Antibody Fv substitutions against a Bacillales zinc-ribbon protein

The target is a zinc-ribbon domain-containing protein from Bacillales, possibly a single domain of it: MTQTNDKLTCIKCGFEPEYESAEFCMNCGYELDSNYCTNDHCMSRNNGERIPLPSYACFCDGCGSESTYYLDGFISPSNVDRN

The starting Fv, with VH and VL each numbered sequentially: VH: QVQLVQSGAEVKKPGSSVKVSCKASGGSLINHTVSWVRQAPGQGLEWMGWILLFFGSTNYAQKFQGRVIITADESSNTAYMELNSLKSEDTAVYYCAKKAKPVTDSSGNQVNGGTYIWGQGTMVTVSS VL: DIVLTQTPLSLPVSLGDQASISCRSSQSLLDSGKTNNLHWYLQKPGQSPKLLIYKASNRASGVPDRFSGSGSGTDFTLKISRVEAEDLGVYFCSQRGPSRRLTFGAGTKLELK

This is the structural model for those sequences.
Amino acid sequence: MTQTNDKLTCIKCGFEPEYESAEFCMNCGYELDSNYCTNDHCMSRNNGERIPLPSYACFCDGCGSESTYYLDGFISPSNVDRN
Amino acid sequence: QVQLVQSGAEVKKPGSSVKVSCKASGGSLINHTVSWVRQAPGQGLEWMGWILLFFGSTNYAQKFQGRVIITADESSNTAYMELNSLKSEDTAVYYCAKKAKPVTDSSGNQVNGGTYIWGQGTMVTVSS
Amino acid sequence: DIVLTQTPLSLPVSLGDQASISCRSSQSLLDSGKTNNLHWYLQKPGQSPKLLIYKASNRASGVPDRFSGSGSGTDFTLKISRVEAEDLGVYFCSQRGPSRRLTFGAGTKLELK
Repeated sequence: MTQTNDKLTCIKCGFEPEYESAEFCMNCGYELDSNYCTNDHCMSRNNGERIPLPSYACFCDGCGSESTYYLDGFISPSNVDRN
Repeated sequence: QVQLVQSGAEVKKPGSSVKVSCKASGGSLINHTVSWVRQAPGQGLEWMGWILLFFGSTNYAQKFQGRVIITADESSNTAYMELNSLKSEDTAVYYCAKKAKPVTDSSGNQVNGGTYIWGQGTMVTVSS
Repeated sequence: DIVLTQTPLSLPVSLGDQASISCRSSQSLLDSGKTNNLHWYLQKPGQSPKLLIYKASNRASGVPDRFSGSGSGTDFTLKISRVEAEDLGVYFCSQRGPSRRLTFGAGTKLELK
């Protein structure tokens, strides 16, 4: 499997937690969370577990559904530059 | 050591609203989620929603969507839950809760992760 | 939302009995293949819930060793090896799901026969 950097970065300050089990940001104290695909059907391709997504992902790369971070308003799609 | 102190018991008429406060002492709420949970007499616990104070974001349980408003005031370190259009079925003890800060054991491991600190509860009685 | 189903809803015991309470989740609570985010609380009348077991199997500080938790994924069990009078009350499982949404089992009332 891929290594642990699919663990969230701090939504407040962007700092990367040192441990996957960290519950609070070591830089700013903000309560950490994890980002997931919101499509329950995707769980079938992950042994019944939710699909973890990188902290920046607004959409699941497997099914295109919104991420929990996007729906909760922590992140928005960006850099759709039409220039 | 954060403590959550809630406002006092209330008696309300059907159709009215209630606003319960939850003040934190011993630590700031700004970096935390404050969740609201209720318990009708003789019943189980029921999550109502949360607020993230820093972002101002809220998330409500489907059952309460449209009737509950969760707010916070950073300067007073207080979260609020307002429930509108009260019915007799809304008679319950209302709790605020936040995730507890884990303790570090003698081996350097964080323990008690995922646990919550609860306010003392606020009884709201809705009767005609 | 994730549904937690507890059985039994009422568990009459005599002091000294072993007690066993089940919690089943509608979705896996296993995170990253390692951590089961299921917690057990005891609530006595007129009190806020008190943590007993966190992350399926870890006793909270000050909880006697007669309490144990086990299970993984969707099926979890709380056991009390020898019930004492102070153990009476309502036990419920709890989880914090995606988007910090909490759900609770309906509770199991541990009571004297």

All structures and binding effects here are computational predictions, not experimental measurements.

For valine in place of VH Pro102 with serine in place of VH Gly113, the model expects binding to fall. Neither the starting Fv nor this mutant docks convincingly, so contacts cannot explain the difference. The starting Fv remains the parent.

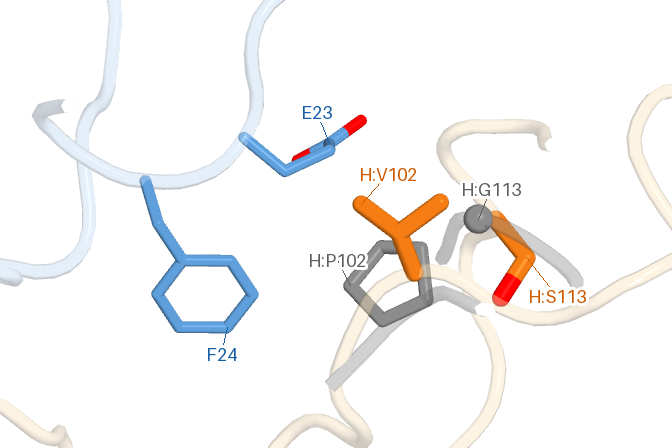
VH Pro102 to valine and Gly113 to serine near target Glu23 and Phe24, with old side chains gray, new ones orange and target residues blue. Each close-up shows one of several predicted models, with close polar atoms joined by dashes; a bond that most other predictions lack is treated as absent in the text.

Per the model, tryptophan in place of VH Asn31 probably impairs recognition of the target. A small polar side chain in CDR-H1 becomes a bulky aromatic one, but there is still no reliable binding mode to interpret. The substitution is dropped.

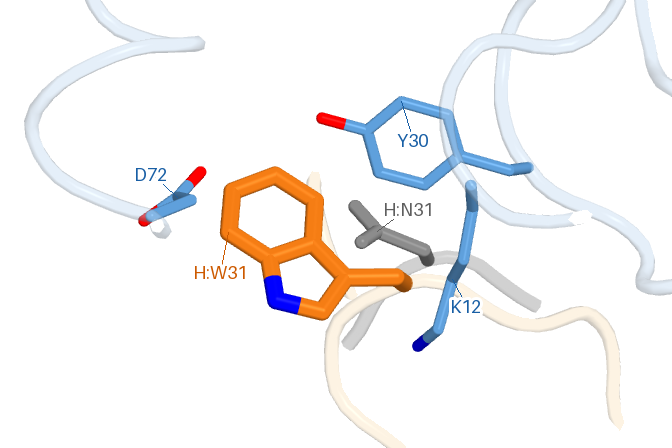
VH Asn31 to tryptophan with target Lys12, Tyr30 and Asp72, the old binder overlaid on the new pose.

There is reason to expect that valine in place of VH Phe54 makes binding stronger. The Fv now settles into a defined position, with this CDR-H2 valine against target Lys12 and Tyr30. A short branched side chain plausibly fits beside the lysine's aliphatic stem and the tyrosine ring, where phenylalanine is too large. This mutant becomes the parent.

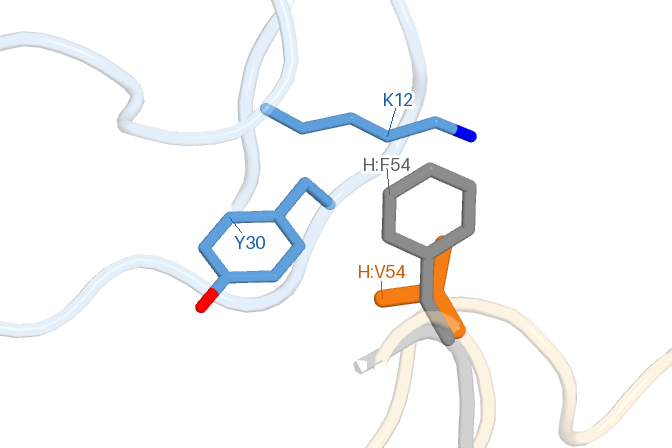
VH Phe54 to valine with target Lys12 and Tyr30.

With lysine in place of VH Tyr116 and asparagine in place of VL Lys55, predicted target engagement is far below the parent's. Tyr116 only grazes target Glu31, whereas Lys55 in CDR-L2 forms a salt bridge with target Glu23 that neutral asparagine cannot keep. The mutant has no dependable pose and is discarded. The lost charge is a plausible cause, though neither substitution is tested alone.

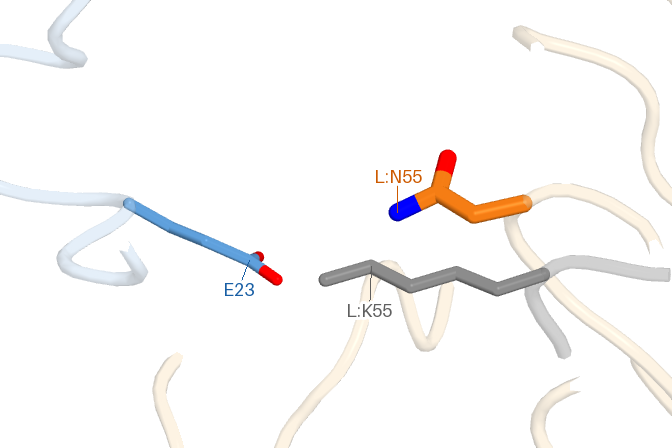
VL Lys55 to asparagine with target Glu23.

For serine in place of VH Thr33 with phenylalanine in place of VH Val54, the model expects binding to fall sharply. Docking becomes uncertain again. Thr33 hydrogen-bonds to target Glu31 through its backbone, which serine could also do, so suspicion falls on the ring returning beside target Lys12 and Tyr30. The parent stays.

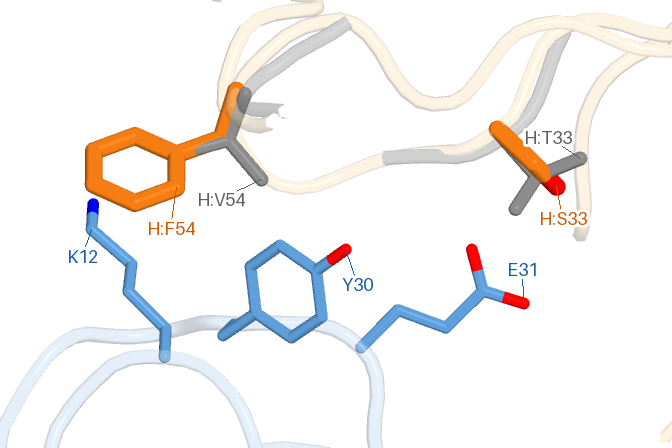
VH Val54 to phenylalanine and Thr33 to serine with target Lys12, Tyr30 and Glu31.

Per the model, phenylalanine in place of VH Val54 with valine in place of VH Pro102 probably impairs recognition severely. In the parent, Val54 rests on target Lys12 and Tyr30, and Pro102 in CDR-H3 on target Phe24. The mutant finds no consistent placement, like every design so far with Phe54, which obscures the proline's own contribution. Neither substitution is kept.

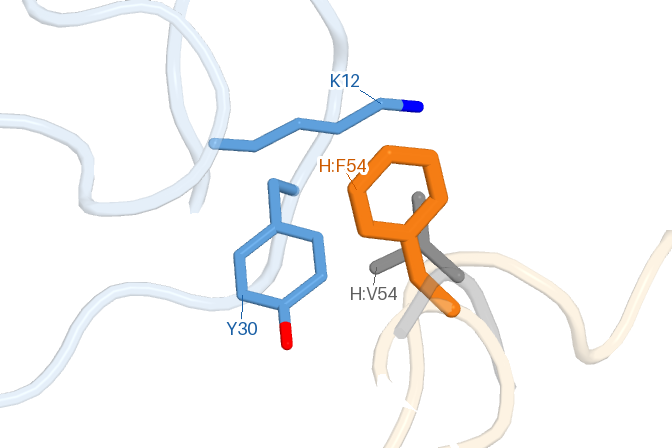
VH Val54 to phenylalanine with target Lys12 and Tyr30.

There is reason to expect that serine in place of VL Gly33 with tyrosine in place of VL Lys34 makes binding neither stronger nor weaker. The glycine's backbone hydrogen bond to target Glu49 gives way to a faint serine contact with target Glu20 and Ser21. The lysine's salt bridge to Glu20 disappears, and tyrosine finds no lasting partner. These CDR-L1 contacts appear dispensable, and the parent is unchanged.

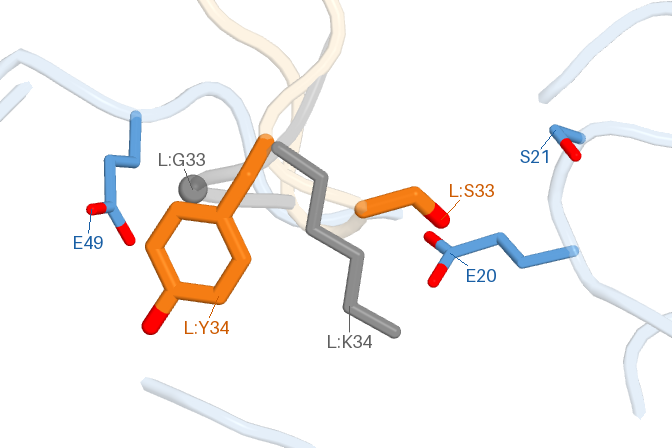
VL Gly33 to serine and Lys34 to tyrosine with target Glu20, Ser21 and Glu49, the old binder overlaid on the new pose.

With asparagine in place of VH Lys99 and glutamate in place of VL Ser99, predicted engagement is greatly reduced. Lys99 lies against target Glu23 and Glu31, forming a salt bridge with Glu23, while Ser99 hydrogen-bonds to target Asp72. Removing a positive charge and adding a negative one could each hurt on this acidic surface. The mutant has no reliable pose and is dropped.

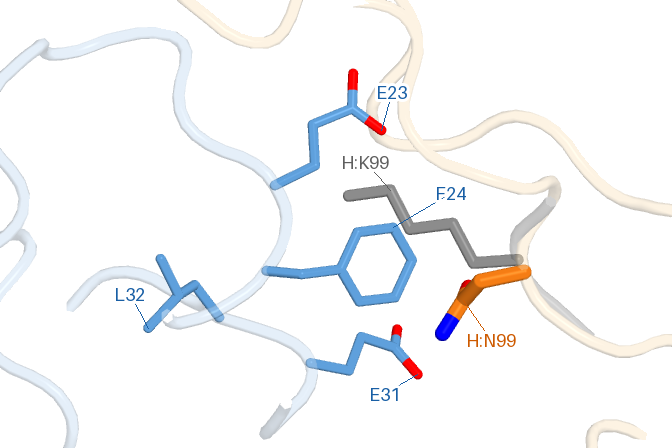
VH Lys99 to asparagine with target Glu23, Phe24, Glu31 and Leu32, the mutant overlaid on the parent's pose.

For tryptophan in place of VH Phe55 with isoleucine in place of VH Lys101, the model expects binding to rise. Tryptophan keeps the packing on target Lys12, Tyr30 and Phe74, gives up Ile11, and adds a hydrogen bond to Tyr30 that phenylalanine cannot make. Isoleucine sits on target Phe24 as the lysine does, a reasonable setting for a nonpolar group.

Elsewhere, VH His32 gains a hydrogen bond to the target Gly29 backbone and VL Arg100 a salt bridge to target Glu31, while VL Leu30 loses its packing on target Glu49. The credit cannot be divided between the substitutions, and both enter the parent.

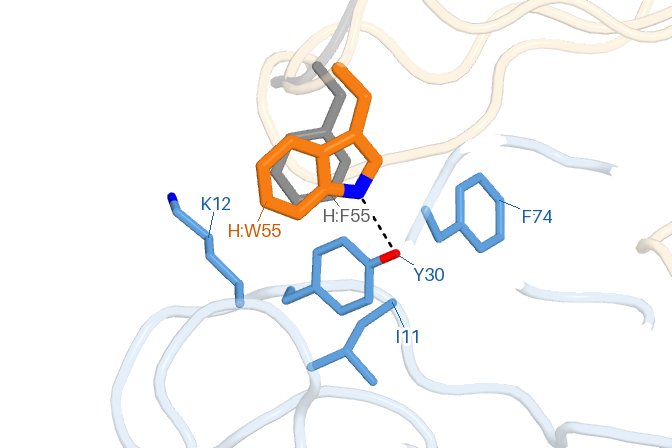
VH Phe55 to tryptophan with target Ile11, Lys12, Tyr30 and Phe74.

Per the model, phenylalanine in place of VH Trp55 with threonine in place of VL Ser99 probably impairs recognition badly. Phenylalanine packs on target Ile11, Tyr30 and Phe74, but loses Lys12 and the hydrogen bond to Tyr30. Threonine rests on target Thr68 instead of hydrogen-bonding to Asp72, and the salt bridge from VL Arg100 to target Glu31 also goes. New packing elsewhere apparently fails to offset these polar losses. The parent stays.

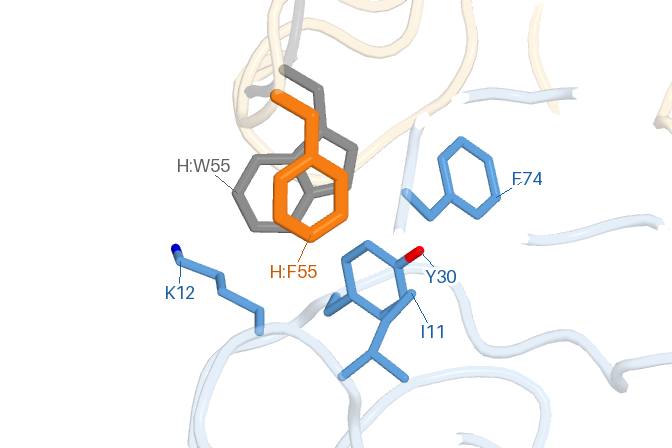
VH Trp55 to phenylalanine with target Ile11, Lys12, Tyr30 and Phe74.

There is reason to expect that tyrosine in place of VL Arg96 makes binding much weaker. This CDR-L3 arginine forms a salt bridge with target Glu31, and with uncharged tyrosine there the Fv no longer docks convincingly. Because the substitution stands alone, it is the clearest hint that Glu31 needs a positive partner here. Arg96 is retained.

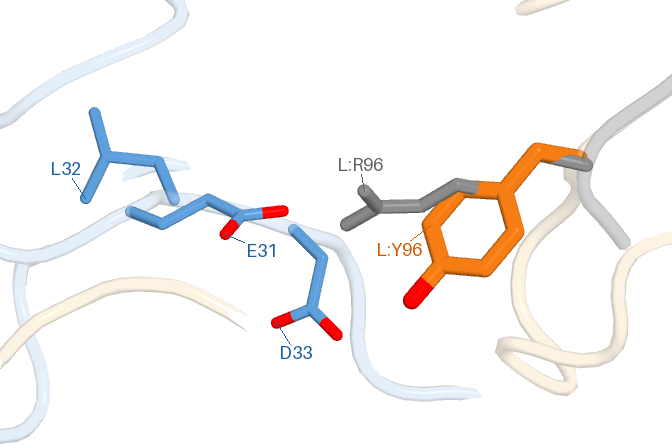
VL Arg96 to tyrosine with target Glu31, Leu32 and Asp33, the mutant overlaid on the parent's pose.

With proline in place of VH Asn59 and glutamine in place of VL Leu30, predicted engagement drops steeply. Asn59 hydrogen-bonds to target Asp72, while Leu30 only brushes target Glu49. Proline cannot donate that bond and may distort the strand leaving CDR-H2, making it the likelier, though unproven, cause. The mutant has no settled pose and is discarded.

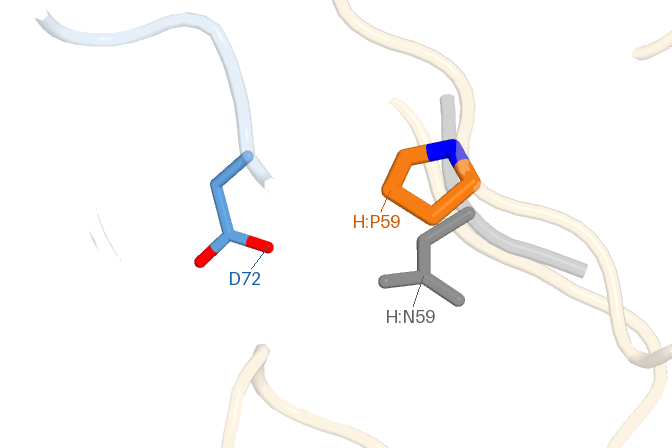
VH Asn59 to proline with target Asp72.

For phenylalanine in place of both VH Val54 and VH Trp55, the model expects binding to fall sharply. This restores the original CDR-H2, removing the valine's fit against target Lys12 and Tyr30 and the tryptophan's hydrogen bond to Tyr30. Docking is again uncertain, so VH Ile101 alone seems unable to hold the interface. The parent stays.

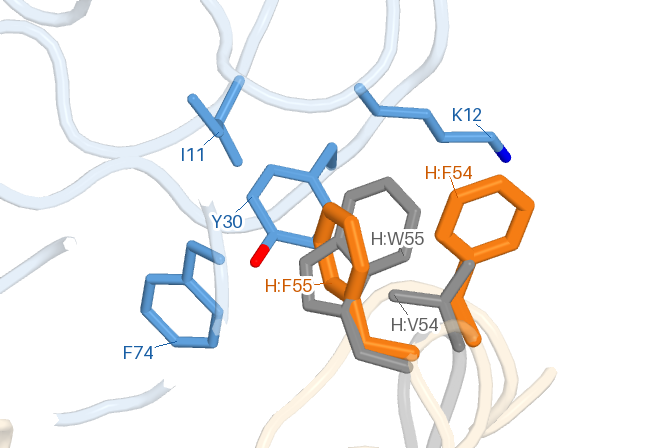
VH Trp55 and Val54 to phenylalanine with target Ile11, Lys12, Tyr30 and Phe74.

Per the model, aspartate in place of VH Gly56 with arginine in place of VL Gly33 probably enhances recognition. VL Gly33 only skims target Glu49, whereas the long arginine lies along target Glu20 and hydrogen-bonds to its backbone. Neither residue at VH 56 makes a lasting target contact. VH Asn31 gains packing on target Lys12 and VH Ser57 on target Phe74, while VH Lys99 loses packing on target Glu23. Arginine offers the more direct explanation, but aspartate could act through loop shape. Both enter the parent.

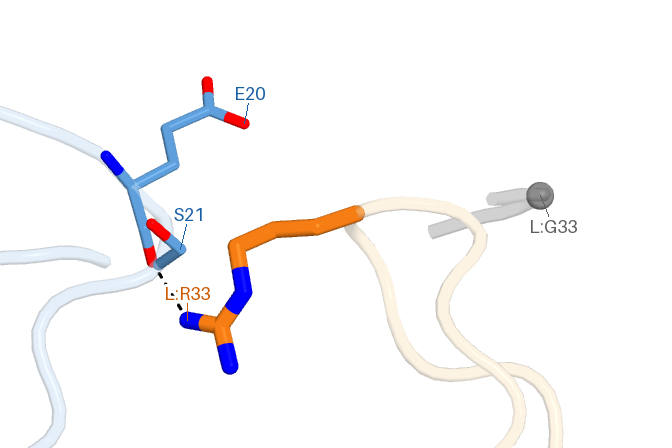
VL Gly33 to arginine with target Glu20 and Ser21, the old binder overlaid on the new pose.

There is reason to expect that phenylalanine in place of VH Leu52 makes binding much weaker. Both side chains pack on target Tyr30 and Phe74, but the surrounding contacts shift. VH Ser57 leaves target Phe74, VH Gly114 loses its hydrogen bond to target Glu23, and VL Pro98 leaves target Tyr36. There are also gains, including a salt bridge from VL Arg96 to target Asp33, so contacts explain the drop poorly. The larger ring may disturb the overall fit. Leu52 is retained.

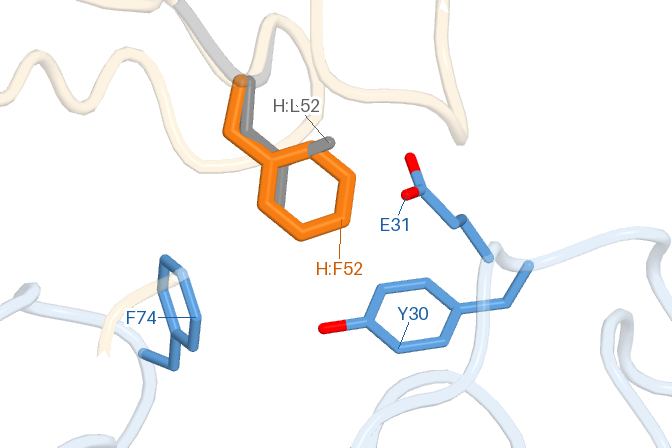
VH Leu52 to phenylalanine with target Tyr30, Glu31 and Phe74.

With histidine in place of VL Pro98, predicted engagement is reduced relative to the parent. Histidine packs on target Tyr36 and Arg50 just as proline does, but neighboring VL Ser99 loses its hydrogen bond to target Asp72. Proline's rigid backbone may hold CDR-L3 in the shape that bond needs. The substitution is dropped.

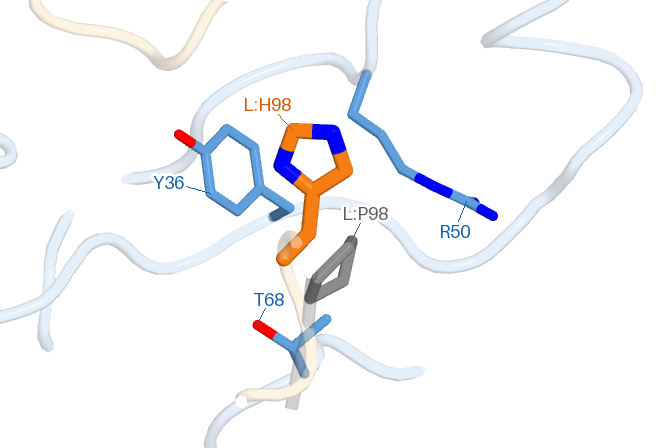
VL Pro98 to histidine with target Tyr36, Arg50 and Thr68.

For glycine in place of VH Ala100 with proline in place of VH Gly114, the model expects binding to hold. Alanine and glycine both make only glancing contact with target Phe24. Proline, which lacks an amide hydrogen, loses the backbone hydrogen bond that Gly114 makes to target Glu23, suggesting that this bond is not essential. The parent is unchanged.

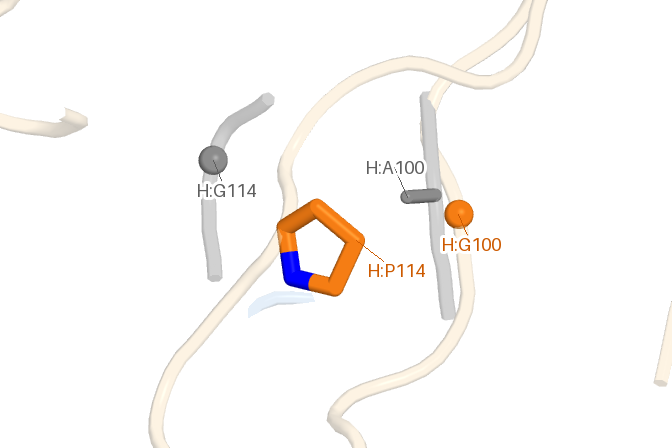
VH Gly114 to proline and Ala100 to glycine, the old binder overlaid on the new pose, with no target residue near enough to draw.

The best design overall carries VH Val54, Trp55, Asp56 and Ile101, plus VL Arg33. It is predicted to bind far better than the starting Fv, with moderate confidence in the modelled interface.

Its sequence: VH: QVQLVQSGAEVKKPGSSVKVSCKASGGSLINHTVSWVRQAPGQGLEWMGWILLVWDSTNYAQKFQGRVIITADESSNTAYMELNSLKSEDTAVYYCAKKAIPVTDSSGNQVNGGTYIWGQGTMVTVSS VL: DIVLTQTPLSLPVSLGDQASISCRSSQSLLDSRKTNNLHWYLQKPGQSPKLLIYKASNRASGVPDRFSGSGSGTDFTLKISRVEAEDLGVYFCSQRGPSRRLTFGAGTKLELK

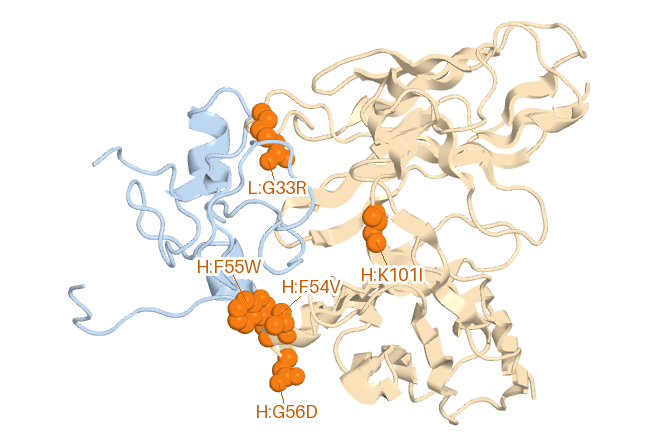
The whole final complex, with the target pale blue, the Fv pale orange and side chains that differ from the start as orange spheres.

The predictions favor a closely fitted CDR-H2 over the target patch formed by Ile11, Lys12, Tyr30 and Phe74. That means leucine at VH 52, a small branched side chain at VH 54, and an aromatic able to hydrogen-bond at VH 55. Beside this patch, VH Asn31 makes polar contacts with target Lys12 and the nearby backbone, and VH His32 and Pro102 cover target Phe24.

Around the target's acidic residues, the predictions favor positive and hydrogen-bonding partners. VH Lys99 and VL Lys55 meet target Glu23, VL Arg96 and Arg100 meet target Glu31, and Arg100 also reaches target Asp33. VH Asn59 and VL Ser99 hydrogen-bond to target Asp72, the serine apparently helped by VL Pro98, while VL Arg33 extends the interface to target Glu20. Many of these roles rest on paired substitutions or modelled contacts alone.

The predictions argue against phenylalanine at VH 52 or 54, against removing the positive charges that face target Glu23 and Glu31, and against disturbing the hydrogen bonds to target Asp72. VL 34, VH 100 and VH 114 appear more tolerant.